The target was a RING-type domain-containing protein from Thermoprotei.

Target sequence: MSCEICGLKQAEYTCRICGRRVCSEDYDYEERVCLVCKHTLCQICRRQLSIATCKYCRRAACEDCLIQVSLHEYVCVECYRRIHGGRE

Starting nanobody, numbered sequentially along the chain: DVQLQASGGGSVQAGGSLRLSCVASQNISNFLLLGWYRQVPGSQRERVALIINDYTKYAGSVEGRFTISRDNAKNSIYLQMNNLKPEDSAVYYCRALDSREYWGQGTQVTVSS

Co-folded model of the target and the binder:
Amino acid sequence: MSCEICGLKQAEYTCRICGRRVCSEDYDYEERVCLVCKHTLCQICRRQLSIATCKYCRRAACEDCLIQVSLHEYVCVECYRRIHGGRE
Amino acid sequence: DVQLQASGGGSVQAGGSLRLSCVASQNISNFLLLGWYRQVPGSQRERVALIINDYTKYAGSVEGRFTISRDNAKNSIYLQMNNLKPEDSAVYYCRALDSREYWGQGTQVTVSS
């Protein structure tokens, strides 16, 4: 069974996010994800794929870790808390 | 259906440079992964470089000499190959991956000593 990322080597692992069967070179053992998901994963929770980047810190984050502040702009929950939470 | 058209191959002396191009028939920002592979007749195809968003990865034999890049406005991916060696001679194929994989037709690179 060929790796679904490289197409060359035998698949040995399964990505916990997308379910792709991948070889050892295309698998991150710490995160238990394939290379594609590793570089598309939410940089805040690391549990879901990112959908956009934060306006302030520029981190890619998932829908649960972003707050949409205009049609095309998102602020991550960490930056949002820093900006608004500091006013107490 | 996606079509990839590879070009830019040719003959060059060792130490020279070439830039491969691959033009997609659809918007390349929609692909999960873009890459370049190469194959010498009688050998297995090998991955040379890939790009996922801003992340790039290279085969050890080409790291520091080759650079993968893309231009979303031109629907194109590139492979800049510097300090070429005879061992780099091969047919080079571009690849795009979403739910399916798509391959270019290949472009020949020949490096003479």
């Amino acid at each position: 069974m060929s790796c679904e990322i490289c197409g060359l080597k035998q698949a040995e692992y399964t990505c916990r996010i997308c379910g792709r069967r991948v070889c050892s070179e295309d698998y991150d053992y710490e995160e238990r994800v394939c290379l594609v998901c590793k570089h598309t994963l939410c940089q805040i929770c690391r549990r879901q794929l990112s959908i956009a980047t934060c306006k302030y810190c520029r981190r890619a984050a998932c829908e649960d870790c972003l707050i949409q502040v205009s049609l095309h702009e998102y602020v991550c929950v960490e930056c949002y808390r820093r900006i608004h939470g500091g006013r107490e | 259906d996606v079509q990839l058209q590879a070009s830019g191959g040719g003959s060059v002396q060792a130490g020279g440079s070439l830039r491969l191009s691959c033009v997609a028939s659809q918007n390349i920002s929609n692909f999960l992964l873009l890459g370049w592979y190469r194959q010498v007749p009688g050998s297995q195809r090998e991955r040379v470089a890939l790009i996922i968003n801003d992340y790039t990865k290279y085969a050890g034999s080409v790291e520091g000499r080759f650079t993968i890049s893309r231009d979303n406005a031109k629907n194109s991916i590139y492979l800049q190959m510097n300090n070429l060696k005879p061992e780099d001679s091969a047919v080079y194929y571009c690849r795009a991956l979403d739910s399916r994989e798509y391959w270019g037709q290949g472009t020949q690179v020949t490096v003479s000593s």

All structures and binding outcomes here were computed, not measured.

The first design made the binder swaps Leu33→Met and Tyr55→Leu, and predicted binding deteriorated sharply relative to the start. Leu33, in CDR1, had rested against target Val36, and Tyr55, in CDR2, against target Leu35 and His39. The variant could not be placed reliably, so its new contacts were unknown. The starting nanobody remained the working design.

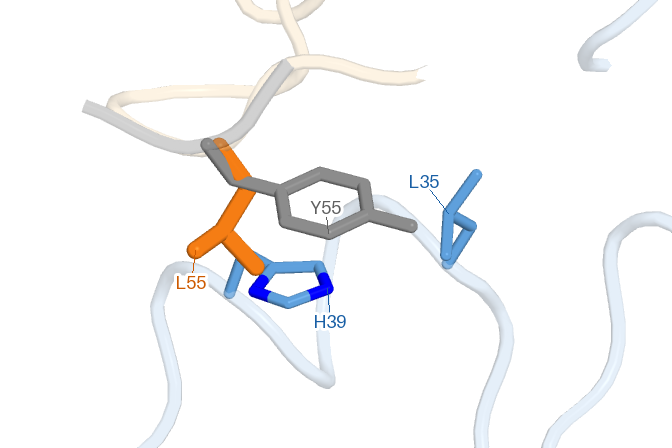
Tyr55→Leu overlaid on the earlier pose, with the old side chain gray, the new one orange, and target Leu35 and His39 blue. Only one of the repeated predictions is pictured each time, with dashes for its possible hydrogen bonds; some don't hold up in repeat predictions, and the text doesn't count them.

The Asn53→Leu and Tyr55→Leu design showed much poorer predicted binding. Binder Asn53 had hydrogen-bonded to the backbone of target His39, which a leucine side chain cannot do. Both swaps thus altered partners of the same histidine, and no dependable pose emerged.

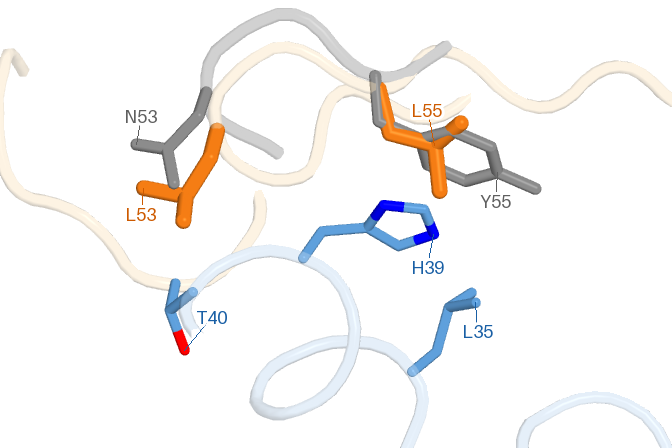
Asn53→Leu and Tyr55→Leu overlaid on the earlier pose, beside target Leu35, His39 and Thr40.

For Asn53→Pro with Asp98→Gln, the computed outcome was a large loss, again with no clear placement. Proline cannot replace asparagine's bond to target His39 and may have strained the loop. Binder Asp98 had only grazed target Arg20, but its share in the loss could not be separated.

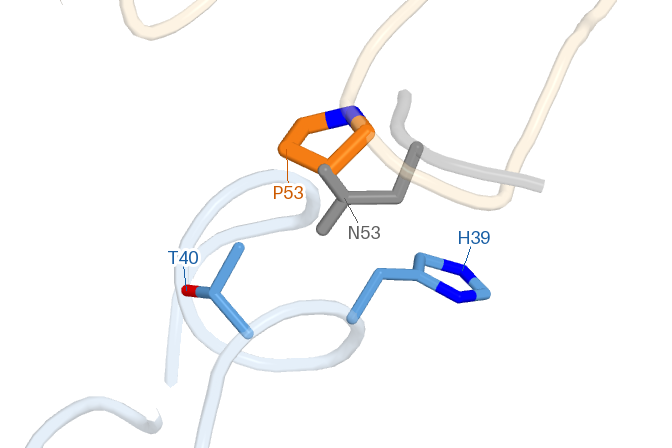
Asn53→Pro near target His39 and Thr40.

Once Leu50→Val and Tyr55→Met were introduced, the nanobody was predicted to bind far more weakly. Both original side chains had leaned on target Leu35. A shorter valine and a flexible methionine may have covered that helical residue poorly, though the pose was too uncertain to tell.

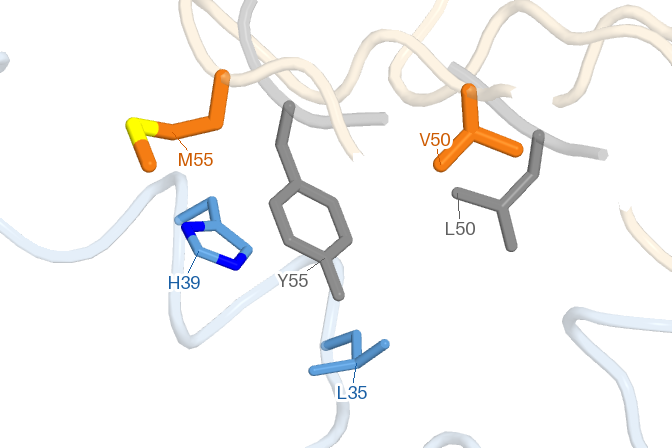
Leu50→Val and Tyr55→Met near target Leu35 and His39.

Modelled binding after Ile52→His and Tyr55→Trp deteriorated greatly. Binder Ile52 had nestled among target Leu35, Val36 and His39. Histidine is more polar and tryptophan bulkier than the residues they replaced, so either could have spoiled the fit. No trustworthy pose was available to decide.

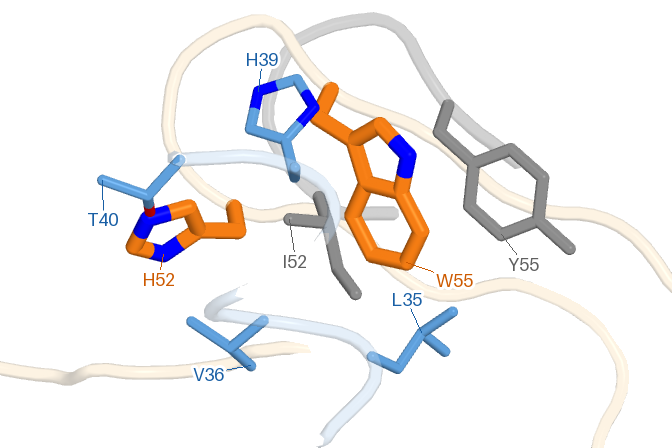
Ile52→His and Tyr55→Trp near target Leu35, Val36, His39 and Thr40.

The Leu50→Asn and Tyr55→Leu design lost much of its predicted affinity and had no settled position on the target. Of these two partners of target Leu35, one became polar and the other lost its ring, plausibly weakening the hydrophobic contact.

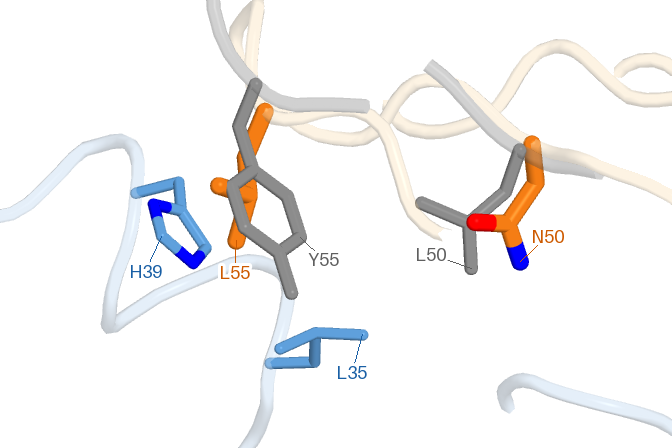
Leu50→Asn and Tyr55→Leu overlaid on the earlier pose, beside target Leu35 and His39.

Next came Leu33→Ala with Asn53→Arg, and predicted binding improved over the working design. Ala33 gave up the contact with target Val36. Arg53 exchanged the bond to target His39 for packing against Thr40 and a hydrogen bond to the Ser50 backbone, a reach its long side chain allows. Elsewhere, binder Leu97 met target Ile5, while binder Leu50 and Tyr55 left target Leu35, suggesting that the nanobody had shifted. Neither swap could be credited alone, and both entered the working design.

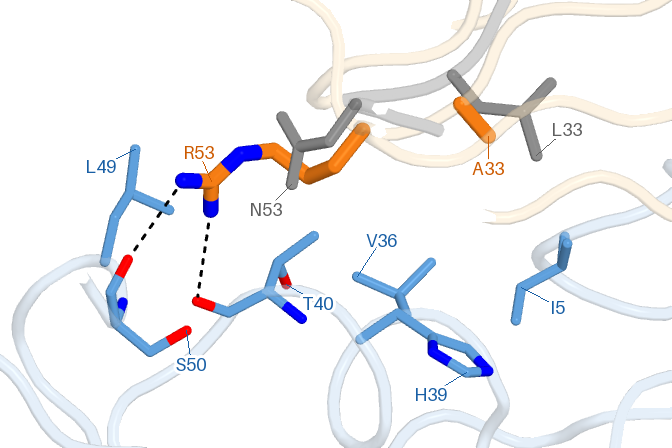
Asn53→Arg and Leu33→Ala with target Ile5, Val36, His39, Thr40, Leu49 and Ser50.

The Tyr55→Gln and Arg95→Phe design showed far poorer computed binding, without a credible pose. Binder Arg95, in CDR3, had hydrogen-bonded to the backbone of target Ile5. Phenylalanine has no side-chain donor to do this, and glutamine lacks the ring that had lain against target His39.

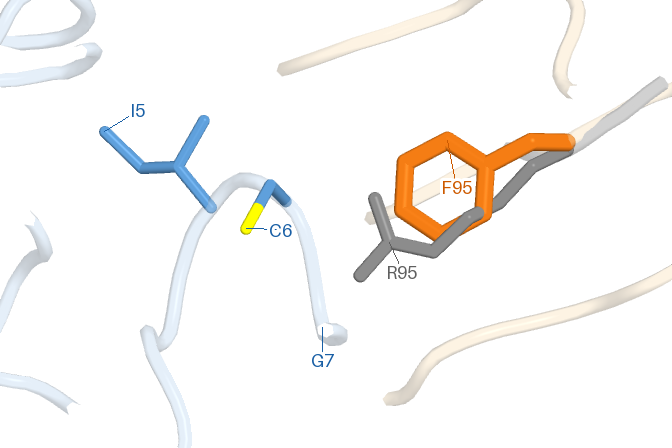
Arg95→Phe overlaid on the earlier pose, beside target Ile5, Cys6 and Gly7.

Against the working design, the predicted outcome of Arg53→Gln with Tyr55→Leu was a heavy loss. The replaced residues had engaged target Thr40, Ser50 and His39. Shorter side chains may have failed to span that surface, although the variant could not be positioned with confidence.

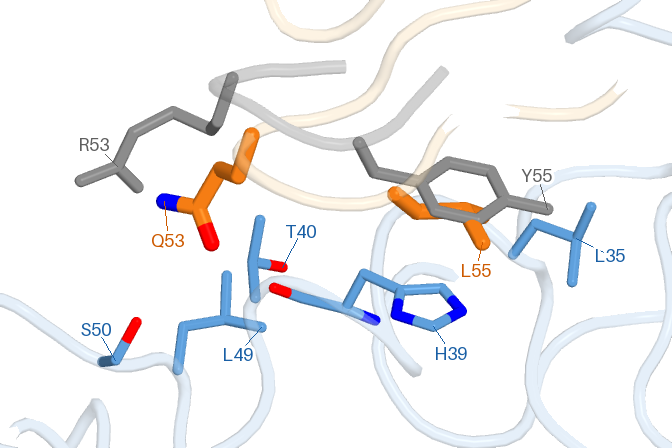
Arg53→Gln and Tyr55→Leu near target Leu35, His39, Thr40, Leu49 and Ser50.

With Arg53→Asn and Tyr55→Phe, the nanobody was predicted to bind about as tightly as before. Asn53 returned to the backbone of target His39, abandoning Thr40 and Ser50, while Phe55 touched target Leu35 as well as His39. This suggested that the six-membered ring at position 55 mattered more than its hydroxyl. Neither swap was kept.

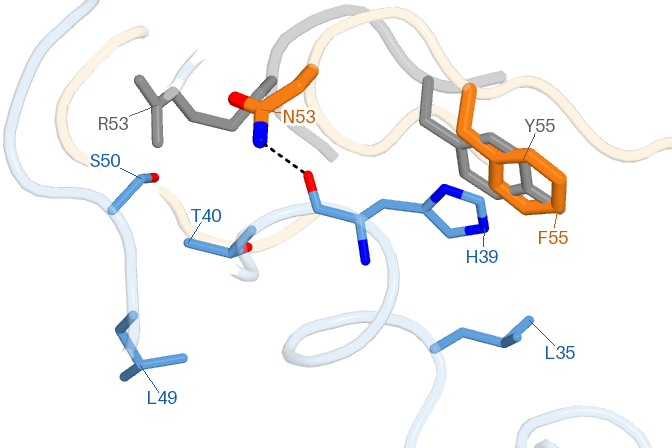
Arg53→Asn and Tyr55→Phe near target Leu35, His39, Thr40, Leu49 and Ser50.

Computed binding after Leu32→Pro and Ala33→Leu deteriorated. Pro32 kept the contact with target Val36 and Leu33 regained it, but binder Lys57 lost its hydrogen bond to the backbone of target Glu25. A stiffer or bulkier CDR1 may have tilted the nanobody, outweighing the added packing.

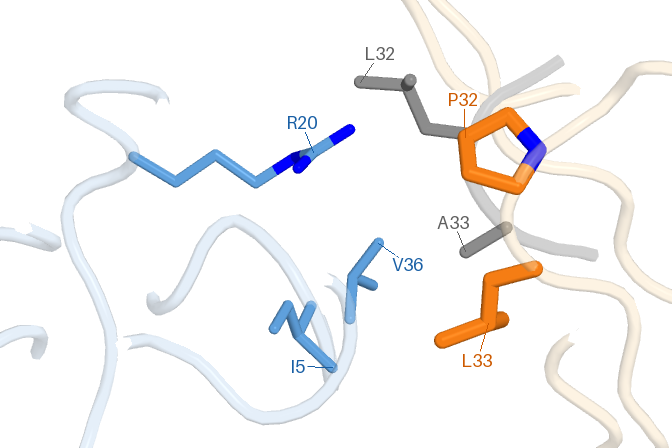
Leu32→Pro and Ala33→Leu near target Ile5, Arg20 and Val36.

The Tyr55→Phe and Arg95→Ile design lost a great deal of predicted affinity. Phe55 again added target Leu35 to its contact with His39, whereas Ile95 dropped the bond to the target Ile5 backbone and found no lasting partner. Because Phe55 had been tolerated earlier, albeit with a different companion swap, losing Arg95 was the likelier cause.

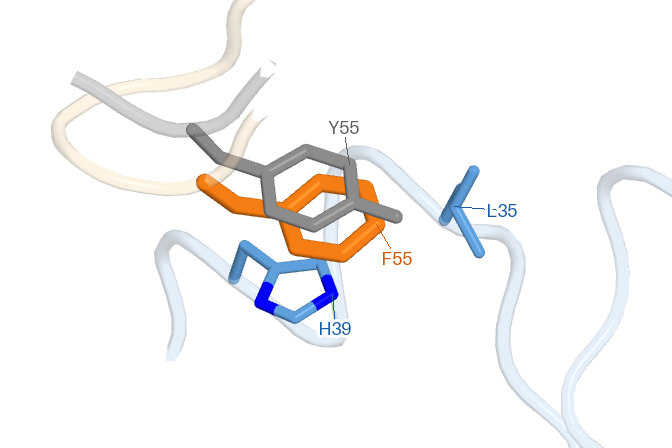
Tyr55→Phe beside target Leu35 and His39.

The Leu32→Trp and Lys57→Gln design showed poorer modelled binding. Trp32 retained target Val36 and extended to Arg20, but Gln57 lost the bond to the target Glu25 backbone and merely brushed Glu25, Asp26 and Leu35. Lysine's length and positive charge probably suited that acidic patch better.

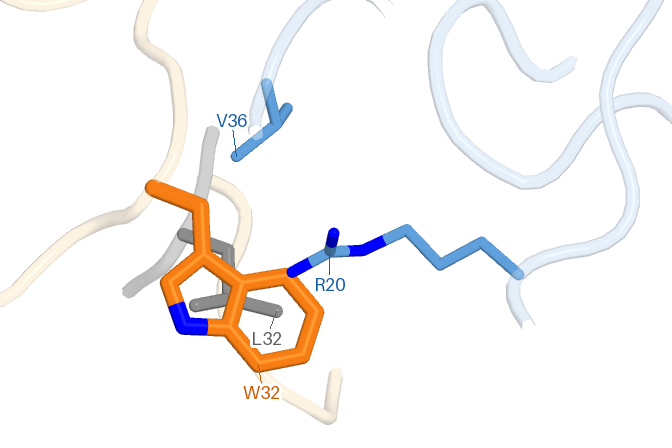
Leu32→Trp beside target Arg20 and Val36.

For Leu32→Thr with Tyr55→Arg, the predicted result was a large loss, and the pose was unresolved. Threonine offered less nonpolar surface to target Val36, while arginine put a flexible, charged chain where a ring had met target His39. Either could have contributed.

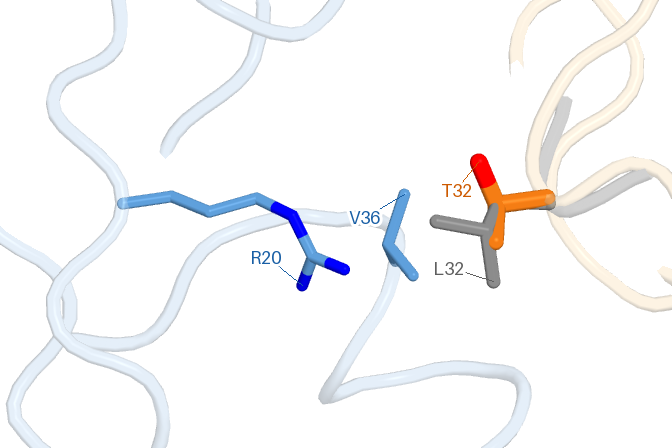
Leu32→Thr overlaid on the earlier pose, beside target Arg20 and Val36.

Once Tyr55→Gln and Leu97→Val were made, the nanobody became a far weaker binder in the prediction. The ring facing target His39 was gone, and valine may have been too short to reach target Ile5 as leucine had. Without a reliable pose, this remained an inference.

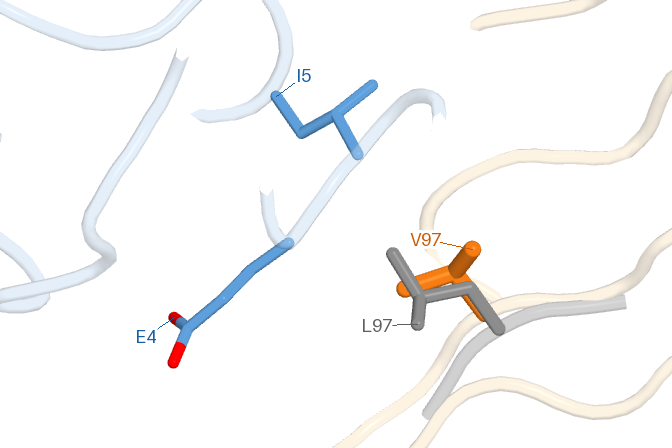
Leu97→Val near target Glu4 and Ile5.

Predicted binding after Leu32→Asp and Glu101→Ala improved. Asp32 stayed against target Val36 and added a salt bridge to Arg20, and the backbone of binder Asp98 gained a hydrogen bond to the same arginine. Binder Glu101 had only skimmed target Gly7, and Ala101 made no consistent contact. Charge pairing with Arg20 was a plausible explanation, though the swaps were not tested apart. Both joined the working design.

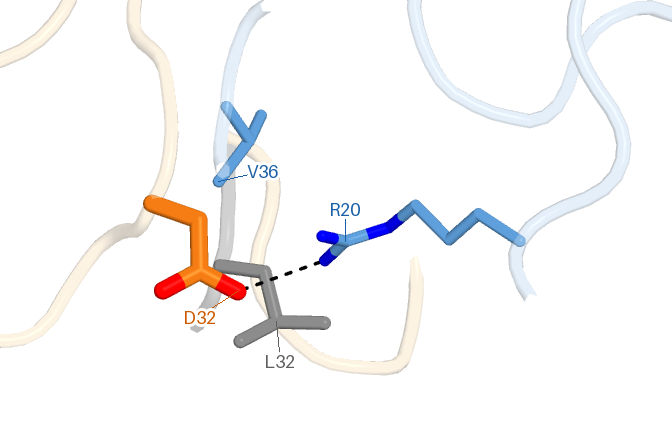
Leu32→Asp beside target Arg20 and Val36.

The Asp32→Tyr and Ile52→Val design lost much of its computed affinity. Uncharged Tyr32 still touched target Val36, but the salt bridge to target Arg20 disappeared, as did binder Asp98's bond to it. Val52, one carbon smaller than isoleucine, kept target Val36 and His39 but lost Leu35. Either change could have been costly, and neither was kept.

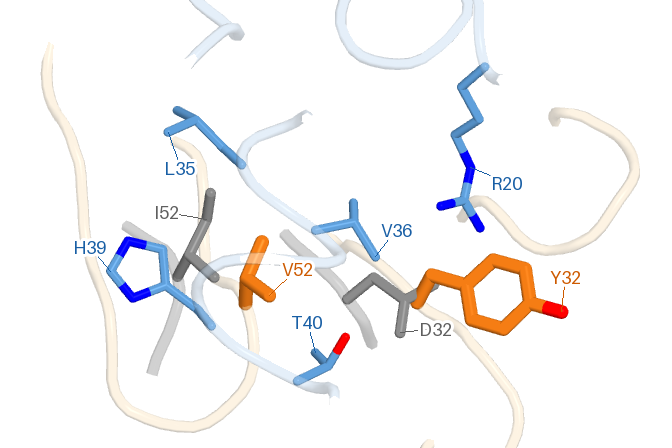
Ile52→Val and Asp32→Tyr with target Arg20, Leu35, Val36, His39 and Thr40.

The best design overall carried Leu32→Asp, Leu33→Ala, Asn53→Arg and Glu101→Ala. Its predicted binding was far better than that of the start, and its interface was modelled with moderate confidence.

Final sequence: DVQLQASGGGSVQAGGSLRLSCVASQNISNFDALGWYRQVPGSQRERVALIIRDYTKYAGSVEGRFTISRDNAKNSIYLQMNNLKPEDSAVYYCRALDSRAYWGQGTQVTVSS

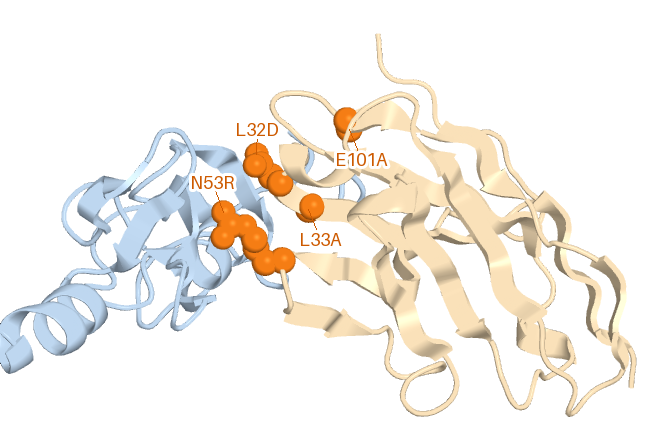
The final complex, with the target pale blue, the binder pale orange and the side chains that differ from the start as orange spheres.

Against this target, the predictions favored nonpolar packing on the helical Leu35, Val36 and His39, surrounded by polar contacts. On the binder, that meant isoleucine at 52 and tyrosine or phenylalanine at 55. Around them, the favored combination was an acidic residue at 32 facing target Arg20, a small one at 33, and arginine at 53 reaching target Thr40 and Ser50, although asparagine did about as well there alongside Phe55.

The favored designs also kept long, positively charged donors at binder positions 57 and 95 for the target backbone at Glu25 and Ile5, and binder Leu97 against Ile5. Two framework residues were never varied: Tyr37, which met target Cys6 and Leu8, and Arg47, which paired with target Asp26.

The predictions disfavored every design with leucine, methionine, glutamine, arginine or tryptophan at 55, proline at 32 or 53, or a replacement for Leu50, Ile52, Lys57, Arg95 or Leu97. Since all swaps came in pairs, these cautions were best supported where the pattern recurred, above all at position 55.